Biochemist: What surface of the target does the binder cover?

Structural biologist: Mostly β-strands of an allene oxide cyclase barrel-like domain-containing protein from Streptomycetaceae. The structures and binding changes we discuss are computed, not measured.

Biochemist: The target sequence is MRPLHRTAALTACVAAALAATLAPAGPAQAATPAPQVTGTLPGPWQPYRSKPFVDAAGDVCDFALRGDVVEDGEQIRTLAVDAAGTPTAQEVTGPLVLRYTDEATGAFVDRDLAGTAWLFHHPDGSQTWLVAGHLGLGIHAANPYQPRGYSVVGGVLALSIGTDHFPHVTAHAGPTEDVCATLTSMPPSS

The starting three-helix minibinder is MITVEEIIEEIVKLRFKPGSDRKEFRKELRELFSKFEKGKSNEKKREEFRKELIKILSKYLII

True or false: Glu6→Gln + Leu53→Ile is predicted to weaken binding.

Structural biologist: False; predicted binding is far tighter, and this becomes the template we build on. Binder residue 6, in helix 1, still grazes target Ala171, and residue 53, in helix 3, still rests against target Trp118. The contacts don't explain the gain.

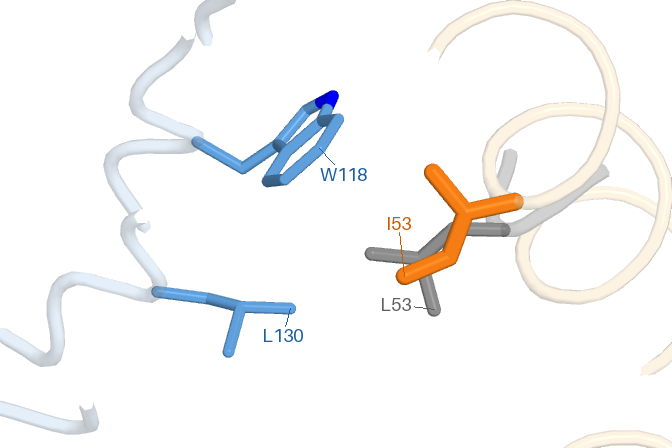
Leu53→Ile near target Trp118 and Leu130, with the old side chain gray, the new one orange and target residues blue. These views use one predicted model apiece and draw its polar contacts as dashes; a bond that most other predictions lack is treated as absent in the text.

Biochemist: Does Leu14→Trp + Ile63→Leu increase predicted binding, decrease it or leave it unchanged?

Structural biologist: It decreases sharply, with no reliable placement, so the template stays. Both original loop residues touch target Phe120, and Leu14 also meets target Thr128. Tryptophan may be too bulky, but this round cannot separate the substitutions.

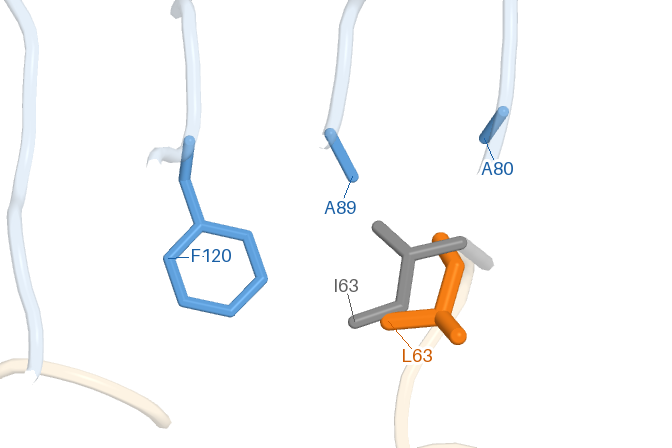
Ile63→Leu near target Ala80, Ala89 and Phe120.

Biochemist: Your verdict on Glu10→Tyr + Ile54→Phe: help, hindrance or neither?

Structural biologist: A major predicted hindrance, so we drop it. Binder Glu10 lies against target Ala158 and Thr170, and Ile54 against target Glu91 and Trp118. Either ring might crowd its site, but the variant's position is too uncertain to tell.

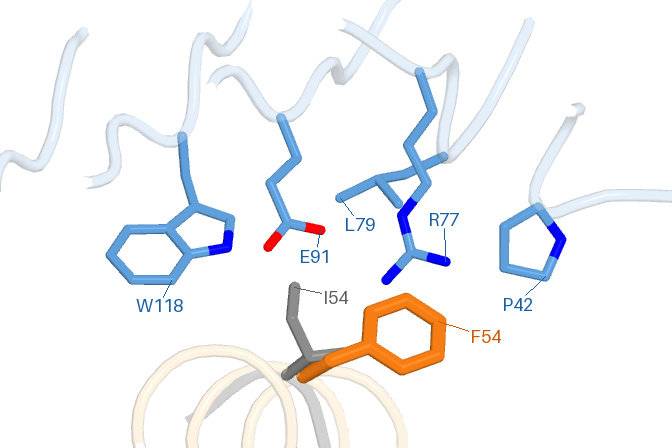
Ile54→Phe near target Leu79, Glu91 and Trp118.

Biochemist: I need a binder at least as good as the template. Does Ile2→Ser qualify?

Structural biologist: Yes, it is predicted to surpass the template and replaces it. Neither side chain at this loop position keeps contact with the target. A polar residue may simply suit the chain's end better.

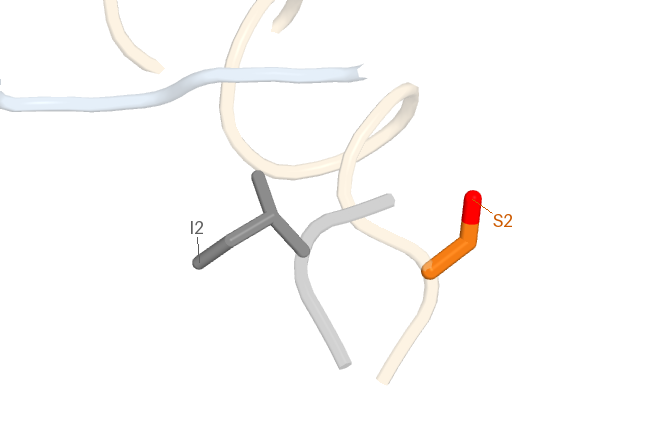
Ile2→Ser, with the old binder laid onto the new pose and no target residue close enough to draw.

Biochemist: True or false: Glu10→Pro + Leu14→Gln loosens binding.

Structural biologist: True, greatly in the prediction, and we discard it. No dependable complex emerges. Proline could disrupt the binder's helix 1, while glutamine puts a polar amide where leucine meets target Phe120. Either could be responsible.

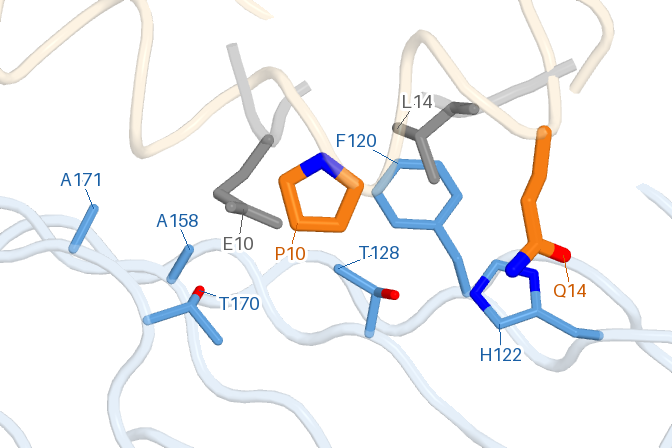
Glu10→Pro + Leu14→Gln near target Phe120, Thr128, Ala158 and Thr170.

Biochemist: Classify Arg15→Lys + Arg50→Ile: binding increased, decreased or unchanged?

Structural biologist: Predicted binding is much decreased, with no trustworthy pose, so the template stands. Binder Arg15 only brushes target Thr88, whereas Arg50, in helix 3, lies along target Thr93, Thr116 and Trp118 and forms a salt bridge with Glu91. Isoleucine cannot pair with that charge, which is the likelier cause.

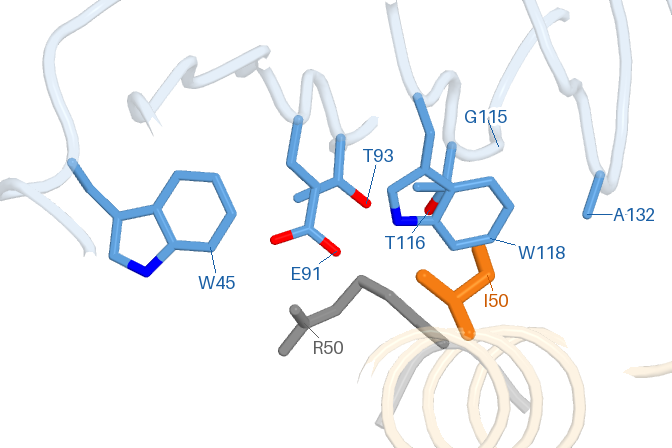
Arg50→Ile near target Glu91, Thr116 and Trp118, with the variant laid onto the earlier design's pose.

Biochemist: Is Lys23→Glu + Ile54→Thr a help, a hindrance or neither?

Structural biologist: A predicted help, and both are carried forward. Binder residue 23, in helix 2, makes no lasting target contact either way. Ile54 merely touches target Glu91 and Trp118, while threonine hydrogen-bonds to both, and neighboring contacts shift around Trp118. A hydroxyl plausibly suits the carboxylate and indole NH, though the credit belongs to the pair of substitutions.

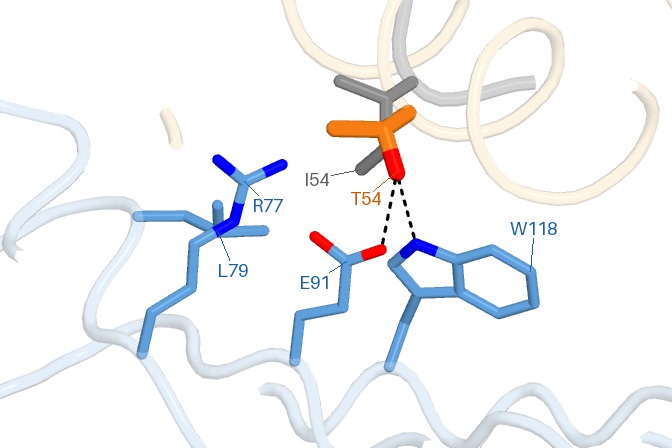
Ile54→Thr near target Glu91 and Trp118.

Biochemist: Does Thr3→Pro + Ile7→Val at least match the template?

Structural biologist: It beats it in the prediction and takes over. Binder residue 3 stays against target Ala173. Val7 retains target Val156, Ala171 and His172, trading Ala173 for Leu157. Proline often suits a helix's start, and the smaller valine may sit more snugly, but neither is tested alone.

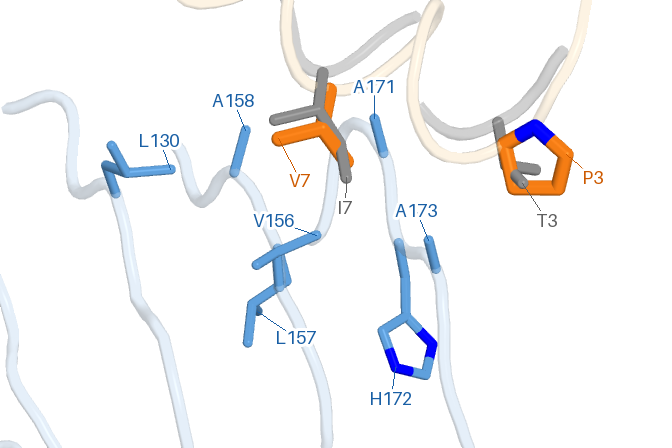
Thr3→Pro + Ile7→Val near target Val156, Leu157, Ala171 and Ala173.

Biochemist: True or false: Val4→Pro + Arg50→Leu binds less tightly.

Structural biologist: True, far less by prediction, so it is set aside, and its placement is uncertain. Binder Val4 only skims target Ala173, but a second consecutive proline could distort helix 1. Leucine also forfeits the salt bridge to target Glu91.

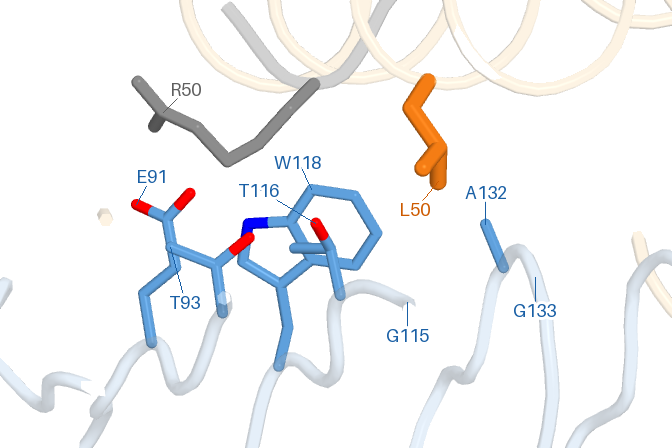
Arg50→Leu near target Glu91, Thr93 and Trp118.

Biochemist: Which way, if any, does Glu37→Leu move binding?

Structural biologist: Predicted binding increases, giving a new template. Glutamate at this helix 2 position has no consistent partner, whereas leucine settles against target Gly155. Binder Phe33 also gains target Leu130, and Phe36 gains Ala132 and Gly133. Glycine leaves backbone exposed, which leucine probably covers as it extends the hydrophobic patch.

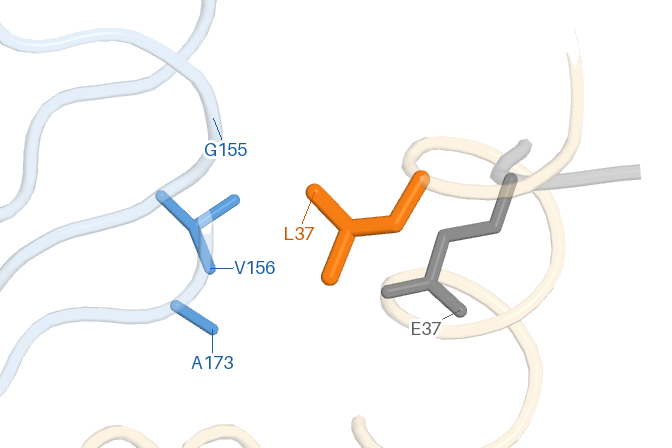
Glu37→Leu near target Gly155, Val156 and Ala173.

Biochemist: What is your verdict on Val7→Trp?

Structural biologist: A large predicted hindrance; valine stays. Tryptophan reaches target Ala158 and hydrogen-bonds to the Leu157 backbone, but gives up Ala171 and His172. Binder Phe33 and Phe36 lose the contacts they just gained. The ring's bulk seems to unseat its neighbors, outweighing the hydrogen bond.

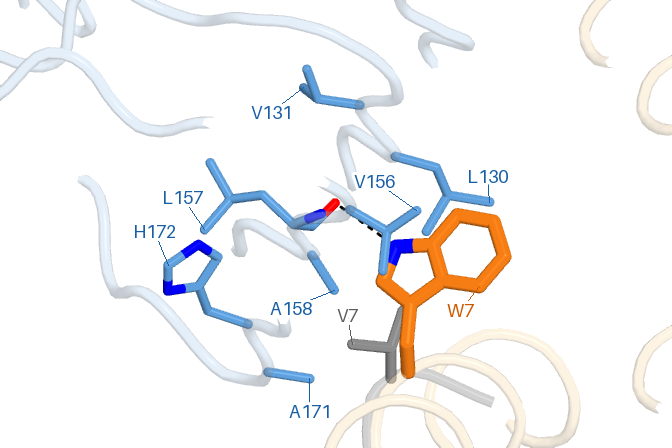
Val7→Trp near target Val156, Leu157, Ala158 and Ala171.

Biochemist: Is Val4→Thr at least as good as the template?

Structural biologist: Yes, it roughly matches it in the prediction, so the template is unchanged. The two side chains have similar shapes and only graze target Ala173, which probably leaves polarity unimportant here.

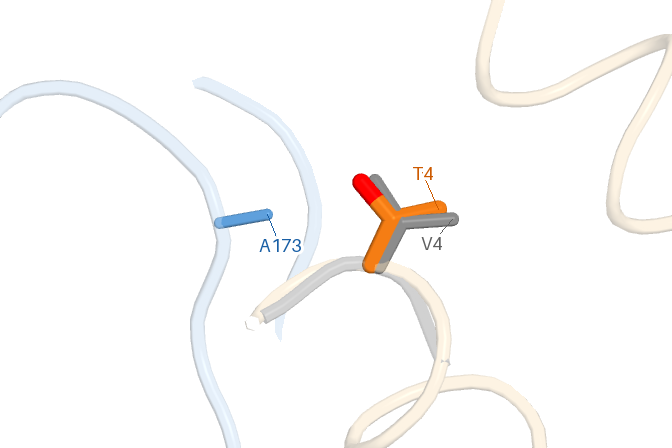
Val4→Thr beside target Ala173.

Biochemist: True or false: Arg50→His weakens binding.

Structural biologist: True, predicted binding is weaker, and we keep arginine. Histidine still touches target Trp45, Thr93 and Trp118, but loses Thr116 and offers Glu91 a hydrogen bond in place of the salt bridge. Binder Thr54 also loses some contact. This single substitution suggests that arginine's charge and reach matter, even with target Arg77 nearby.

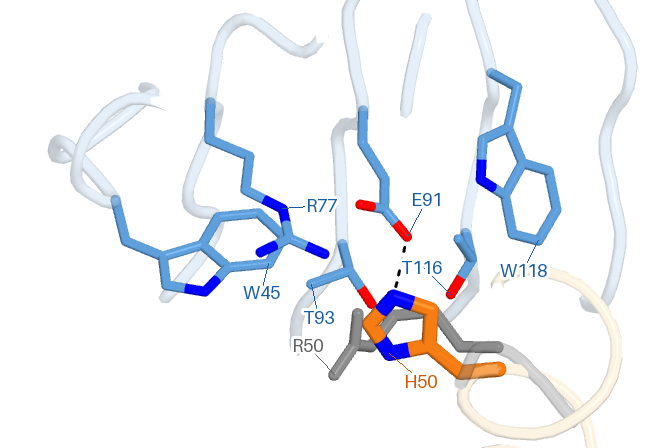
Arg50→His near target Arg77, Glu91, Thr116 and Trp118.

Biochemist: How would you classify the reversion Ile53→Leu?

Structural biologist: Predicted binding is about unchanged, and isoleucine stays. Both isomers lean on target Trp118. That hints that binder Gln6 drove the first round's gain, although the template has changed since.

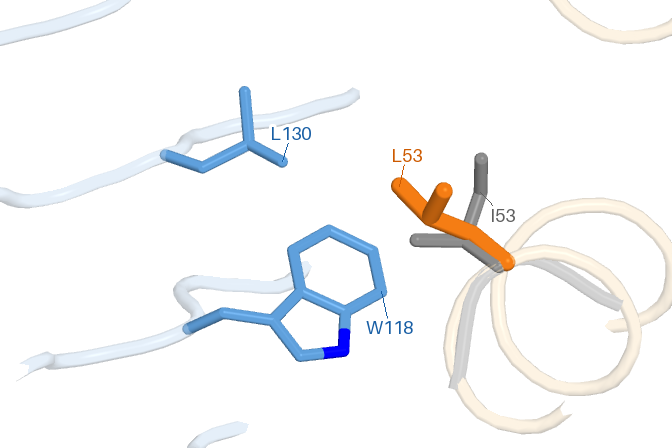
Ile53→Leu near target Trp118 and Leu130.

Biochemist: Does Ile63→Leu alone help or hinder?

Structural biologist: Neither, in the prediction, so we retain the template. Leucine keeps the contacts with target Leu79, Ala89 and Phe120 and the backbone hydrogen bond to Thr88, losing the one to Ala89. This points to binder Trp14 as the likely problem in the second round.

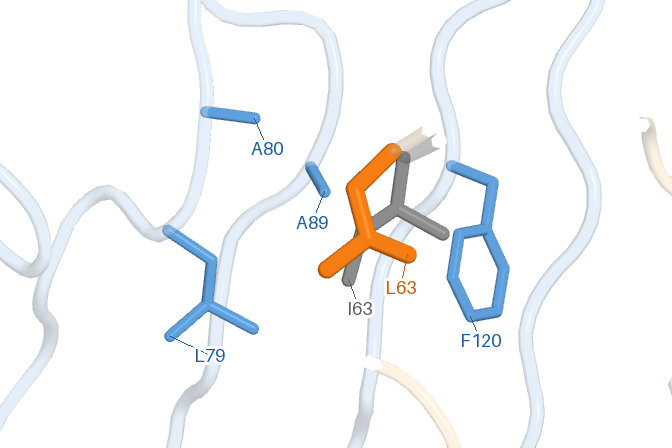
Ile63→Leu near target Leu79, Ala89 and Phe120.

Biochemist: Does Glu10→Leu + Arg50→Tyr meet the template's standard?

Structural biologist: No, it is predicted to fall far short and is dropped. Binder Leu10 keeps target Ala158 but loses Thr170. Tyr50 loses target Trp118 and only hydrogen-bonds to Glu91. A new salt bridge from binder Arg46 to target Asp112 apparently cannot compensate, and either substitution may contribute.

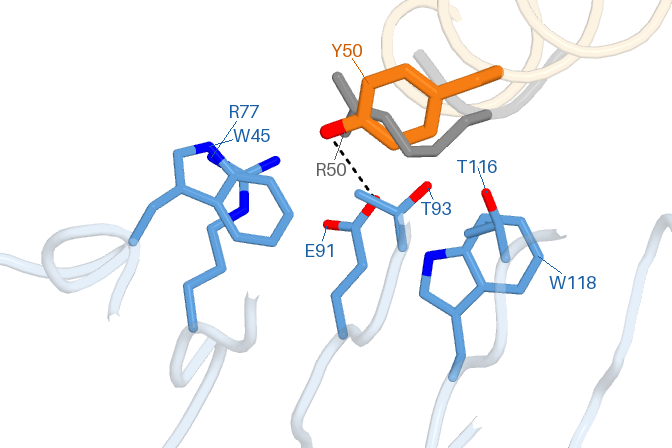
Arg50→Tyr near target Trp45, Glu91 and Trp118.

Biochemist: Which design comes out best overall?

Structural biologist: The round ten template, with a confidently modelled interface and far better predicted binding than the start. It carries Ile2→Ser + Thr3→Pro + Glu6→Gln + Ile7→Val + Lys23→Glu + Glu37→Leu + Leu53→Ile + Ile54→Thr.

Its sequence is MSPVEQVIEEIVKLRFKPGSDREEFRKELRELFSKFLKGKSNEKKREEFRKEITKILSKYLII

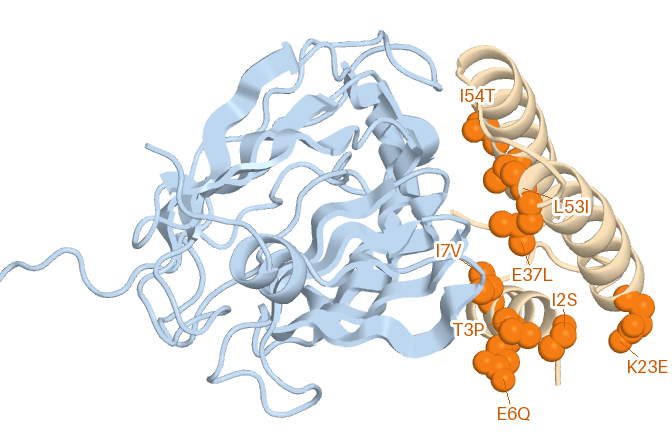
The final complex, target pale blue and binder pale orange, with side chains that differ from the start as orange spheres.

Biochemist: So what does this target want from a binder?

Structural biologist: The predictions favor hydrophobic cover of its strands, with well-placed polar partners for its Glu91. Binder Phe49, Ile53 and Leu57 gather around target Trp118, while Leu14 and Ile63 meet target Phe120. Leucine serves equally at 53 or 63. Binder Phe33, Phe36 and Leu37 together cover target Leu130, Ala132, Gly155 and Val156, and position 7 suits a compact aliphatic side chain such as valine.

For target Glu91, the favored partners are binder Arg50, with its salt bridge, and probably Thr54, with its hydroxyl. The predictions argue against replacing Arg50 or putting tryptophan at 7, and less directly against tryptophan at 14. Binder Glu10 is also safest kept, though every unfavorable change there comes paired with another substitution.